Nanobody replacements against a Helicobacter MORN repeat variant

A cysteine in a surface loop was the landmark of this site on a MORN repeat variant from Helicobacter, and the starting nanobody laid its CDR3 across it. All structures here were computed, and every effect came from a model's rating of the interface, with nothing measured.

Target: MGKITFKNSDEKGYEAIMKGYYESGKLKTEMTVKNDCLDGIAKEYYESGKLKMEGSYKDCGRDGVMKIYYESGNVKNELTASEDGQYDDKFYTEDGNLLGVVRYNGKAIESVKCAKKKLNDKEAKEIREKFIQLKLRQQDDEHDFIKKHCK

Starting nanobody: QVQLQESGGGLVQAGGSLRLSCAASGNSFSILYSGWYRQAPGKEREFVAGILDDGTTFYADSVKGRFTISRDNAKNTVYLQMNSLKPEDTAVYYCAVLAEDPGGGFLVKLYWGQGTQVTVSS

Here is the predicted structure of the unmutated complex.
């Protein structure tokens, strides 16, 4: 079940709250749109009601830190956005150990770095290319990939 | 930039059917959500139906069981099959698409179509 509530701010703009629900009636997604832009806090929940994802948007773009959680409540990914579409995606185990960091520049994967293993230039190039191929499959286990290649 | 082209509106008698289409085009974008909204004169725009990128569908209570949203990913097109139409369904119907633009900053924007008139006569 889905719901959108429009807030009539003025004749020049609007605000809308978009909510999506599981078949059980539990809240699945919530986000705010202001004047055609994602703006404000966006959240996603597991069907259990536990927080799955929380991030902030400003003027259509990501703003600050976005966190993705395991259903246990521990951080799974921490994404830190910076200027001009550059961001880092930190990968964690369910126990809280950092596995690695993927750096993006726009949609491009700029680098893949391991938390406990320093990669030489050849290794860094290879892991990056393999990660790109993983992403092209669209059905991936990014955490398993990082864990495997950063051992 | 995402551009939306709506079609399929028109005049129909109560109990009839219409099929709306909304084709999305543009350079390199990812659709996260597609939906249909409607606005009758003097009223606020209201949600009708939506579909997420994982295929999950949503319906307003007033249209559930009568309207079906679907999509064709190869054509970036979303459809609204409207059956058992009633005079209270009369409105301008808008397609809306939440998409991630590949421009700098991974912009996420809600794009709107121009609207298509649906008129249901008694």
């Amino acid at each position: 079940m889905g719901k959108i509530t429009f807030k009539n701010s003025d004749e020049k703009g609007y605000e809308a709250i978009m909510k999506g629900y599981y078949e059980s009636g539990k809240l699945k997604t919530e986000m705010t749109v202001k004047n055609d832009c994602l703006d404000g806090i966006a959240k996603e929940y597991y069907e259990s009601g536990k927080l799955k994802m929380e991030g902030s948007y400003k003027d259509c773009g990501r703003d600050g830190v976005m966190k993705i959680y395991y259903e246990s409540g521990n951080v799974k990914n921490e994404l830190t956005a910076s200027e001009d579409g550059q961001y880092d995606d930190k990968f964690y185990t369910e126990d809280g150990n950092l596995l690695g960091v993927v750096r993006y520049n726009g949609k491009a994967i700029e680098s893949v770095k391991c938390a406990k293993k320093k990669l030489n230039d050849k290794e860094a190039k290879e892991i990056r290319e393999k990660f790109i191929q993983l992403k092209l499959r669209q059905q991936d286990d990014e955490h398993d990939f990082i864990k495997k290649h950063c051992k | 930039q995402v551009q939306l082209q709506e079609s399929g509106g028109g005049l129909v008698q109560a109990g009839g059917s219409l099929r709306l289409s909304c084709a999305a085009s543009g350079n390199s974008f990812s659709i996260l959500y597609s939906g249909w909204y409607r606005q009758a004169p003097g009223k606020e725009r209201e949600f009708v139906a939506g579909i997420l990128d994982d295929g999950t569908t949503f319906y307003a209570d007033s249209v559930k069981g009568r309207f079906t949203i679907s999509r064709d990913n190869a054509k970036n097109t979303v459809y609204l099959q409207m059956n058992s139409l009633k005079p209270e369904d009369t409105a301008v119907y808008y397609c809306a698409v939440l998409a991630e633009d590949p421009g700098g900053g991974f912009l996420v924007k809600l794009y709107w179509g121009q609207g298509t008139q649906v008129t249901v006569s008694s």

Numbering is sequential along each chain rather than by an antibody scheme. Each mutant was built on and compared with the baseline, the best design up to that point.

1. F106I with K109P, both in CDR3, was predicted to weaken binding. The binder's Phe106 had rested on target Tyr87 and Gly106, and its Lys109 on target Asp36 and Cys60. The mutant had no reliable pose, and either replacement could have been responsible.

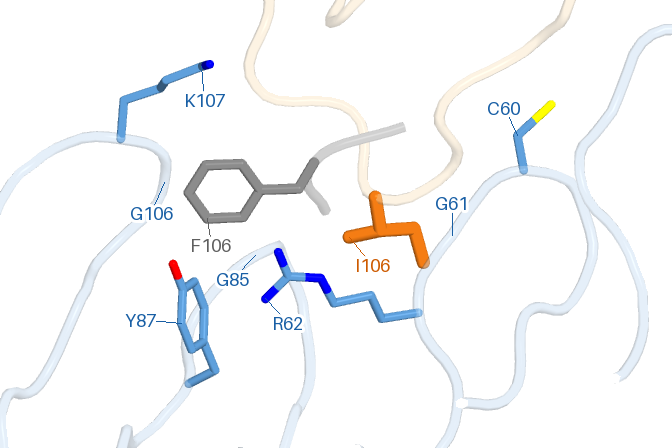
F106I on the baseline pose near target Tyr87 and Gly106, with the old side chain gray, the new one orange and target residues blue. In every panel, a dashed line is a polar contact in that particular model; the text counts only contacts that most of the models share.

2. D54R in CDR2 also weakened predicted binding. The binder's Asp54 had formed a salt bridge with target Lys28. Arginine probably turned that attraction into repulsion, and the model could no longer place the binder with confidence.

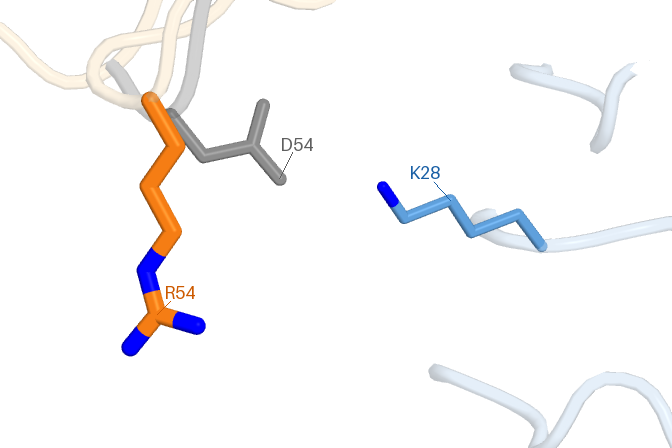
D54R on the baseline pose beside target Lys28.

3. For E100W with K109F in CDR3, the prediction was weaker binding. The binder's Glu100 had only grazed target Arg62, while Lys109 lay against target Asp36 and Cys60. Two aromatic rings may have been a poor match for these charged surroundings, but no dependable pose emerged to show it.

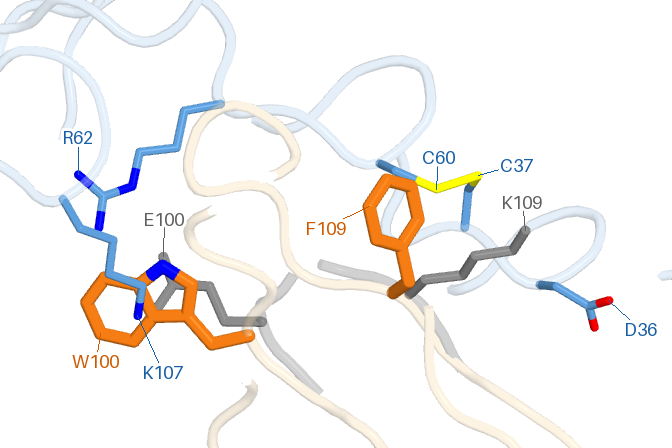
E100W and K109F on the baseline pose near target Asp36, Cys60 and Arg62.

4. S30E in CDR1 with G104D in CDR3 left predicted binding about the same. Binder position 30 had no lasting contact before or after, and position 104 lost only a faint touch on target Gly85. Neither acid found a partner, and the baseline stayed.

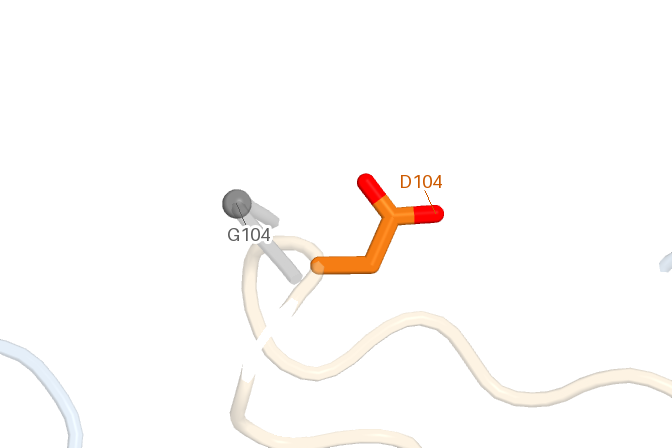
G104D, with the old binder overlaid on the new pose and no target residue close enough to draw.

5. S30T with Y33N in CDR1 made little predicted difference. The binder's Thr30 brushed target Lys107, and Asn33 met target Met1 where tyrosine had met Met18. Binder Tyr37 gained a hydrogen bond to the target's Gly2 backbone, Trp112 moved from target Phe6 to Ile4, and Phe58 left target Met1 and Gly2. Gains and losses apparently balanced, and the pair was not kept.

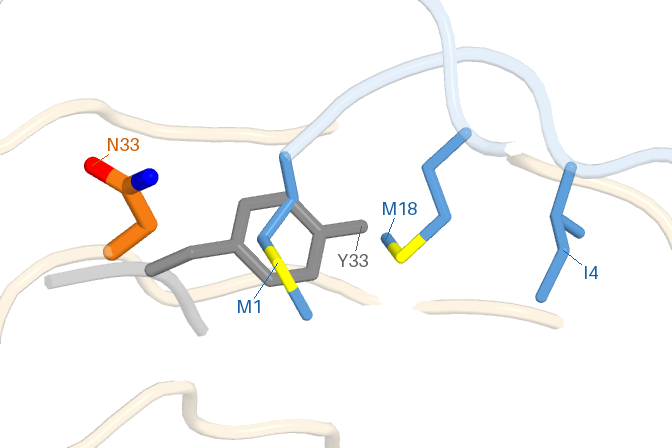
Y33N among target Met1, Ile4 and Met18.

6. F58V in CDR2 with G105I in CDR3 was predicted to weaken binding. The binder's Phe58 had covered target Met1, Gly2 and Gly20, while Gly105 skimmed target Arg62 and Gly85. Valine may have covered too little, or isoleucine crowded the loop; the pose was too uncertain to tell.

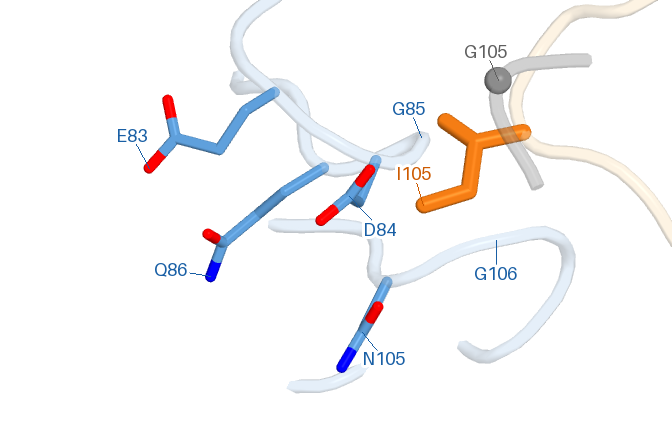
G105I on the baseline pose near target Asp84, Gly85 and Gln86.

7. With F58H and Y59G in CDR2, modelled binding weakened and no convincing pose remained. Histidine put a more polar ring where binder Phe58 had packed. The binder's Tyr59 had hardly reached target Gly2, but glycine there might have loosened the nanobody itself.

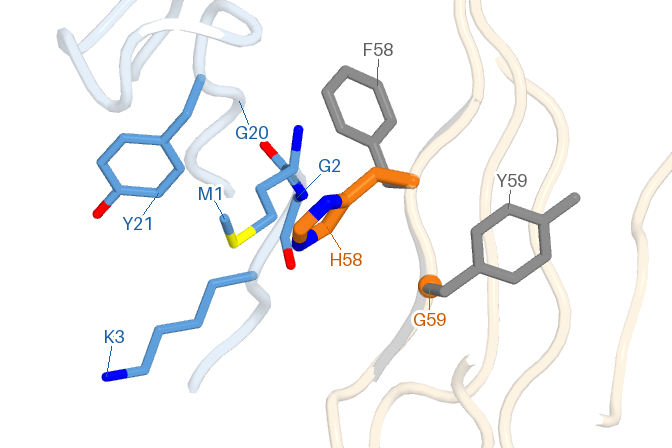
F58H and Y59G on the baseline pose near target Met1, Gly2 and Gly20.

8. K109P alone was predicted to weaken binding, so it could have sufficed to explain mutant 1. The binder's Lys109 sat between Val108 and Leu110, whose backbones hydrogen-bonded to target Leu38, Cys60 and Asp36. Proline probably distorted that stretch, besides removing the lysine's packing, and the model found no trustworthy pose.

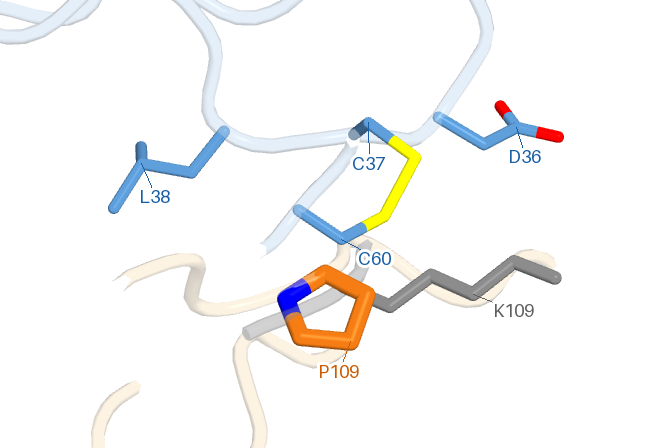
K109P on the baseline pose beside target Asp36, Leu38 and Cys60.

9. L107F with L110K in CDR3 lowered predicted binding strength. The binder's Leu107 had touched target Cys60, and Leu110 had packed on target Val33 and Asp36. A charge beside the nonpolar valine was a plausible cost, though the unsettled pose could not separate it from the new ring.

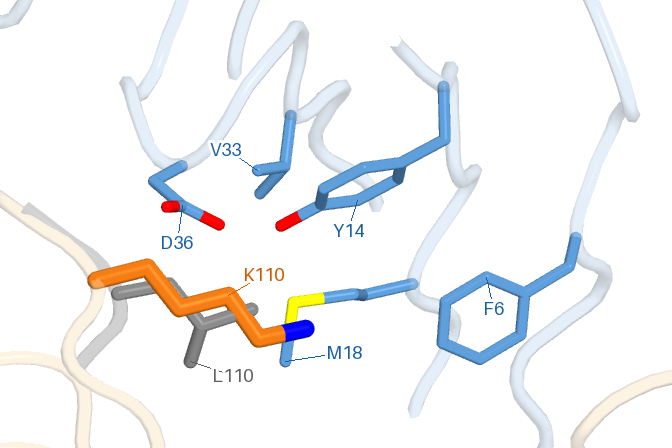
L110K on the baseline pose near target Met18, Val33 and Asp36.

10. P102L with V108T in CDR3 was roughly neutral for predicted binding and was not kept. The binder's Leu102 still packed on target Lys107. Thr108 preserved the backbone bonds to target Leu38 and Cys60 but lost packing on Tyr57, suggesting that the backbone mattered more here than that side-chain contact.

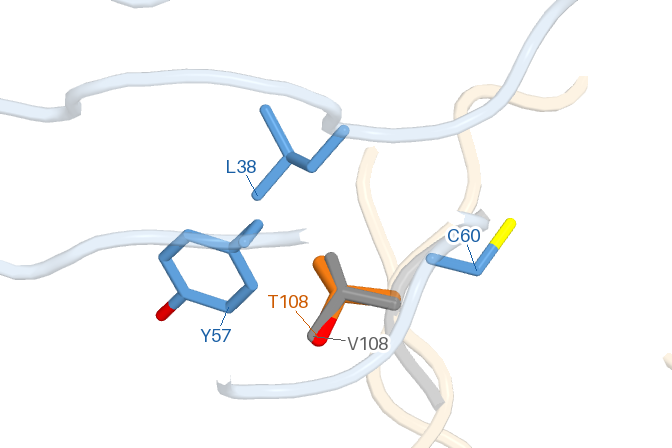
V108T beside target Leu38, Tyr57 and Cys60.

11. L107K in CDR3 was predicted to strengthen binding. Like leucine, the binder's Lys107 packed on target Cys60, and it added a hydrogen bond to the backbone of target Asp59. A long carbon chain ending in an amine likely let it do both jobs. This mutant became the baseline.

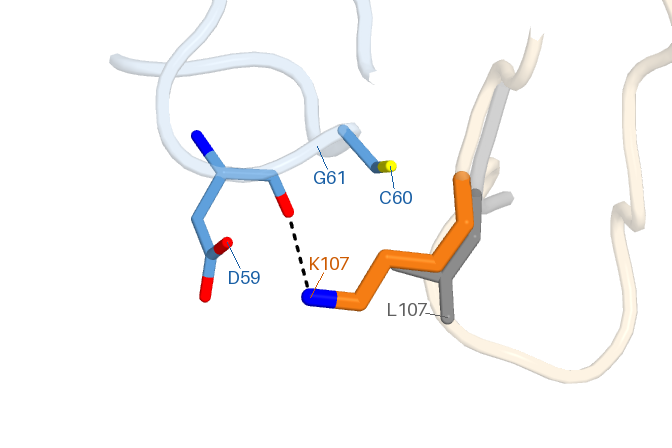
L107K beside target Asp59, Cys60 and Gly61.

12. G105L with L110F in CDR3 weakened predicted binding sharply. The binder's Gly105 had lain lightly against target Gly61 and Arg62, and Leu110 had combined packing on target Val33 with a backbone bond to Asp36. Added bulk at either position might explain why no reliable pose survived.

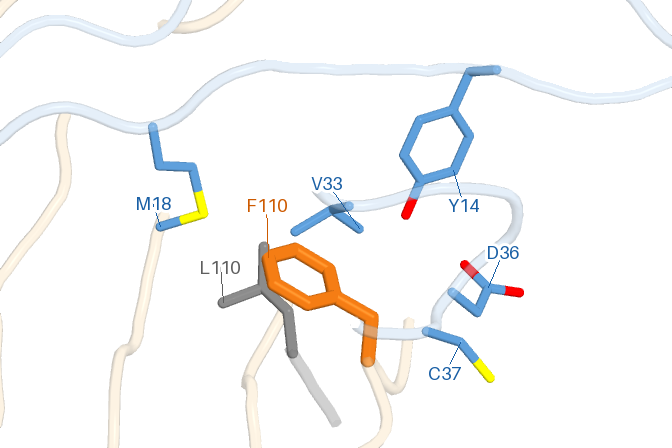
L110F near target Tyr14, Met18, Val33 and Asp36.

13. F106L with L110M in CDR3 was predicted to strengthen binding greatly, and both entered the baseline. The binder's Leu106 retained target Tyr87 and Gly106. Met110 kept target Val33 and the backbone bond to Asp36, and now packed on Asp36 too. The pose shifted: binder Tyr37 moved from target Ile4 to Phe6, and binder Glu44 reached target Asn8. Flexible, nonpolar methionine may have fitted where lysine and phenylalanine did not, but none of the three was tested alone.

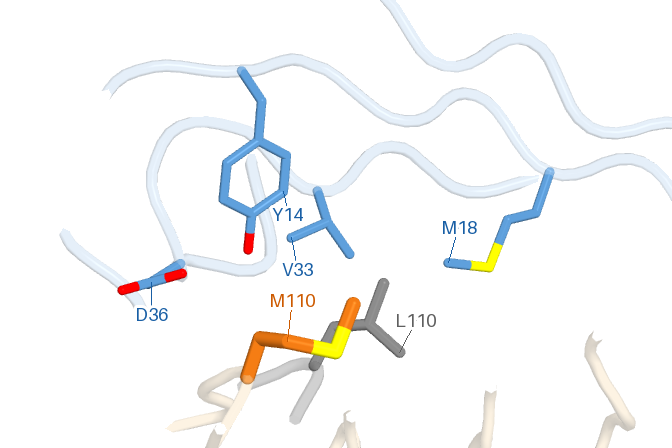
L110M near target Tyr14, Met18, Val33 and Asp36.

14. T57Y in CDR2 gave weaker predicted binding. The binder's Tyr57 kept the backbone bond to target Gly2 and added packing on Met1. Elsewhere, binder Arg45 lost target Phe6 and Asn8, and Leu98 lost target Met31. The larger side chain may have gained a local contact at the expense of the overall fit.

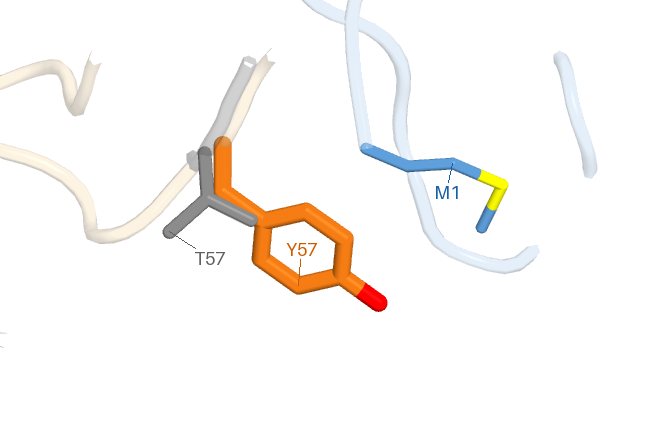
T57Y beside target Met1.

15. Much weaker binding was predicted for T56S with T57R in CDR2. The binder's Thr56 had packed on target Met1, and Thr57 had bonded to the Gly2 backbone. Both contacts faded to glancing touches, and framework contacts with target Asn8 and Phe6 were lost. CDR2 seemed to have lost its hold on the target's N-terminus.

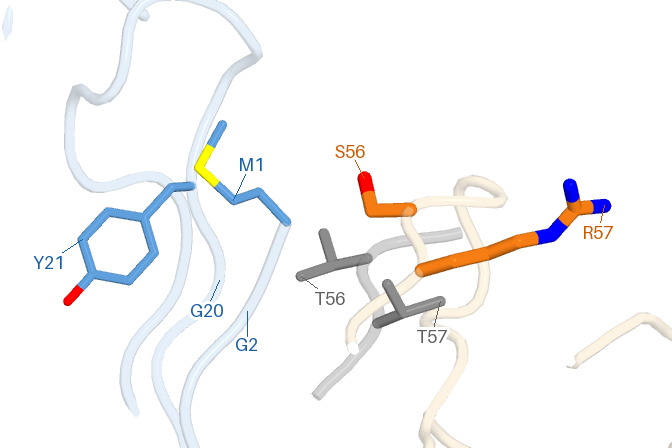
T56S and T57R near target Met1, Gly2 and Tyr21.

16. F58L in CDR2 with P102L in CDR3 was predicted to weaken binding markedly. The binder's Phe58 had spanned target Gly2, Lys3, Ile4 and Met18, whereas leucine reached only Gly2. Contacts with target Asn8 went too, and gains by binder Met110 and Trp112 did not compensate. Binder position 102 barely met target Lys107 either way, and P102L had been tolerated in mutant 10, making the lost ring the likelier cause.

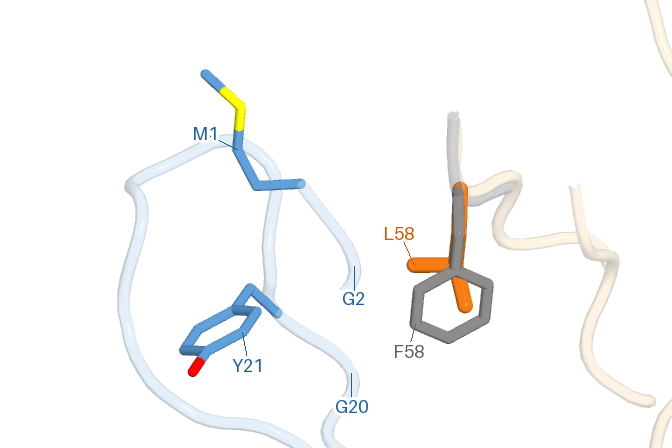
F58L near target Met1, Gly2 and Gly20, with the old binder overlaid on the new pose.

17. S28I with S30R in CDR1 strengthened predicted binding, and both were kept. The two serines had only brushed target Lys107. Now the binder's Ile28 packed on target Gln138, and Arg30 formed a salt bridge with target Glu44. Binder Asn27 reached target Leu136, and Phe29 reached target Ile109 and Lys135. This wider footprint apparently outweighed lost framework contacts with target Asn8 and Phe6, though the credit belonged to the pair.

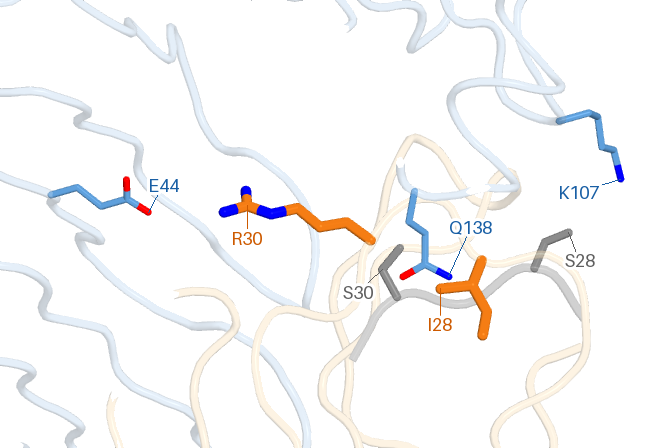
S28I and S30R near target Glu44, Lys107 and Gln138.

Mutant 17 was the best design overall, carrying S28I, S30R, F106L, L107K and L110M. Its interface was modelled with confidence, and its predicted binding was far stronger than at the start.

Final nanobody: QVQLQESGGGLVQAGGSLRLSCAASGNIFRILYSGWYRQAPGKEREFVAGILDDGTTFYADSVKGRFTISRDNAKNTVYLQMNSLKPEDTAVYYCAVLAEDPGGGLKVKMYWGQGTQVTVSS

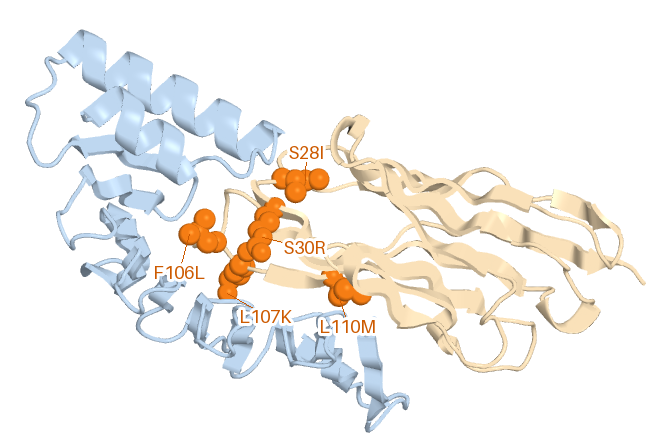
The final complex, with the target pale blue, the binder pale orange and the side chains changed from the start as orange spheres.

The predictions favored a CDR3 whose backbone at 108 and 110 bonded to target Leu38, Cys60 and Asp36, with lysine at 107 reaching the target's Asp59 backbone. Leucine at binder 106 and methionine at 110 were favored as a pair. In CDR2, they favored phenylalanine at 58 over the target's N-terminal strand, threonines at 56 and 57, and an acid at 54 facing target Lys28. In CDR1, isoleucine at 28 with arginine at 30 engaged target Gln138 and Glu44. Framework Tyr37 and Phe47 covered target Phe6 in the final model.

The clearest things to avoid in the binder were proline at 109, arginine at 54 and tyrosine at 57. Smaller side chains at 58, bulk at 105, and lysine or phenylalanine at 110 also looked unfavorable, though they were only seen alongside other replacements.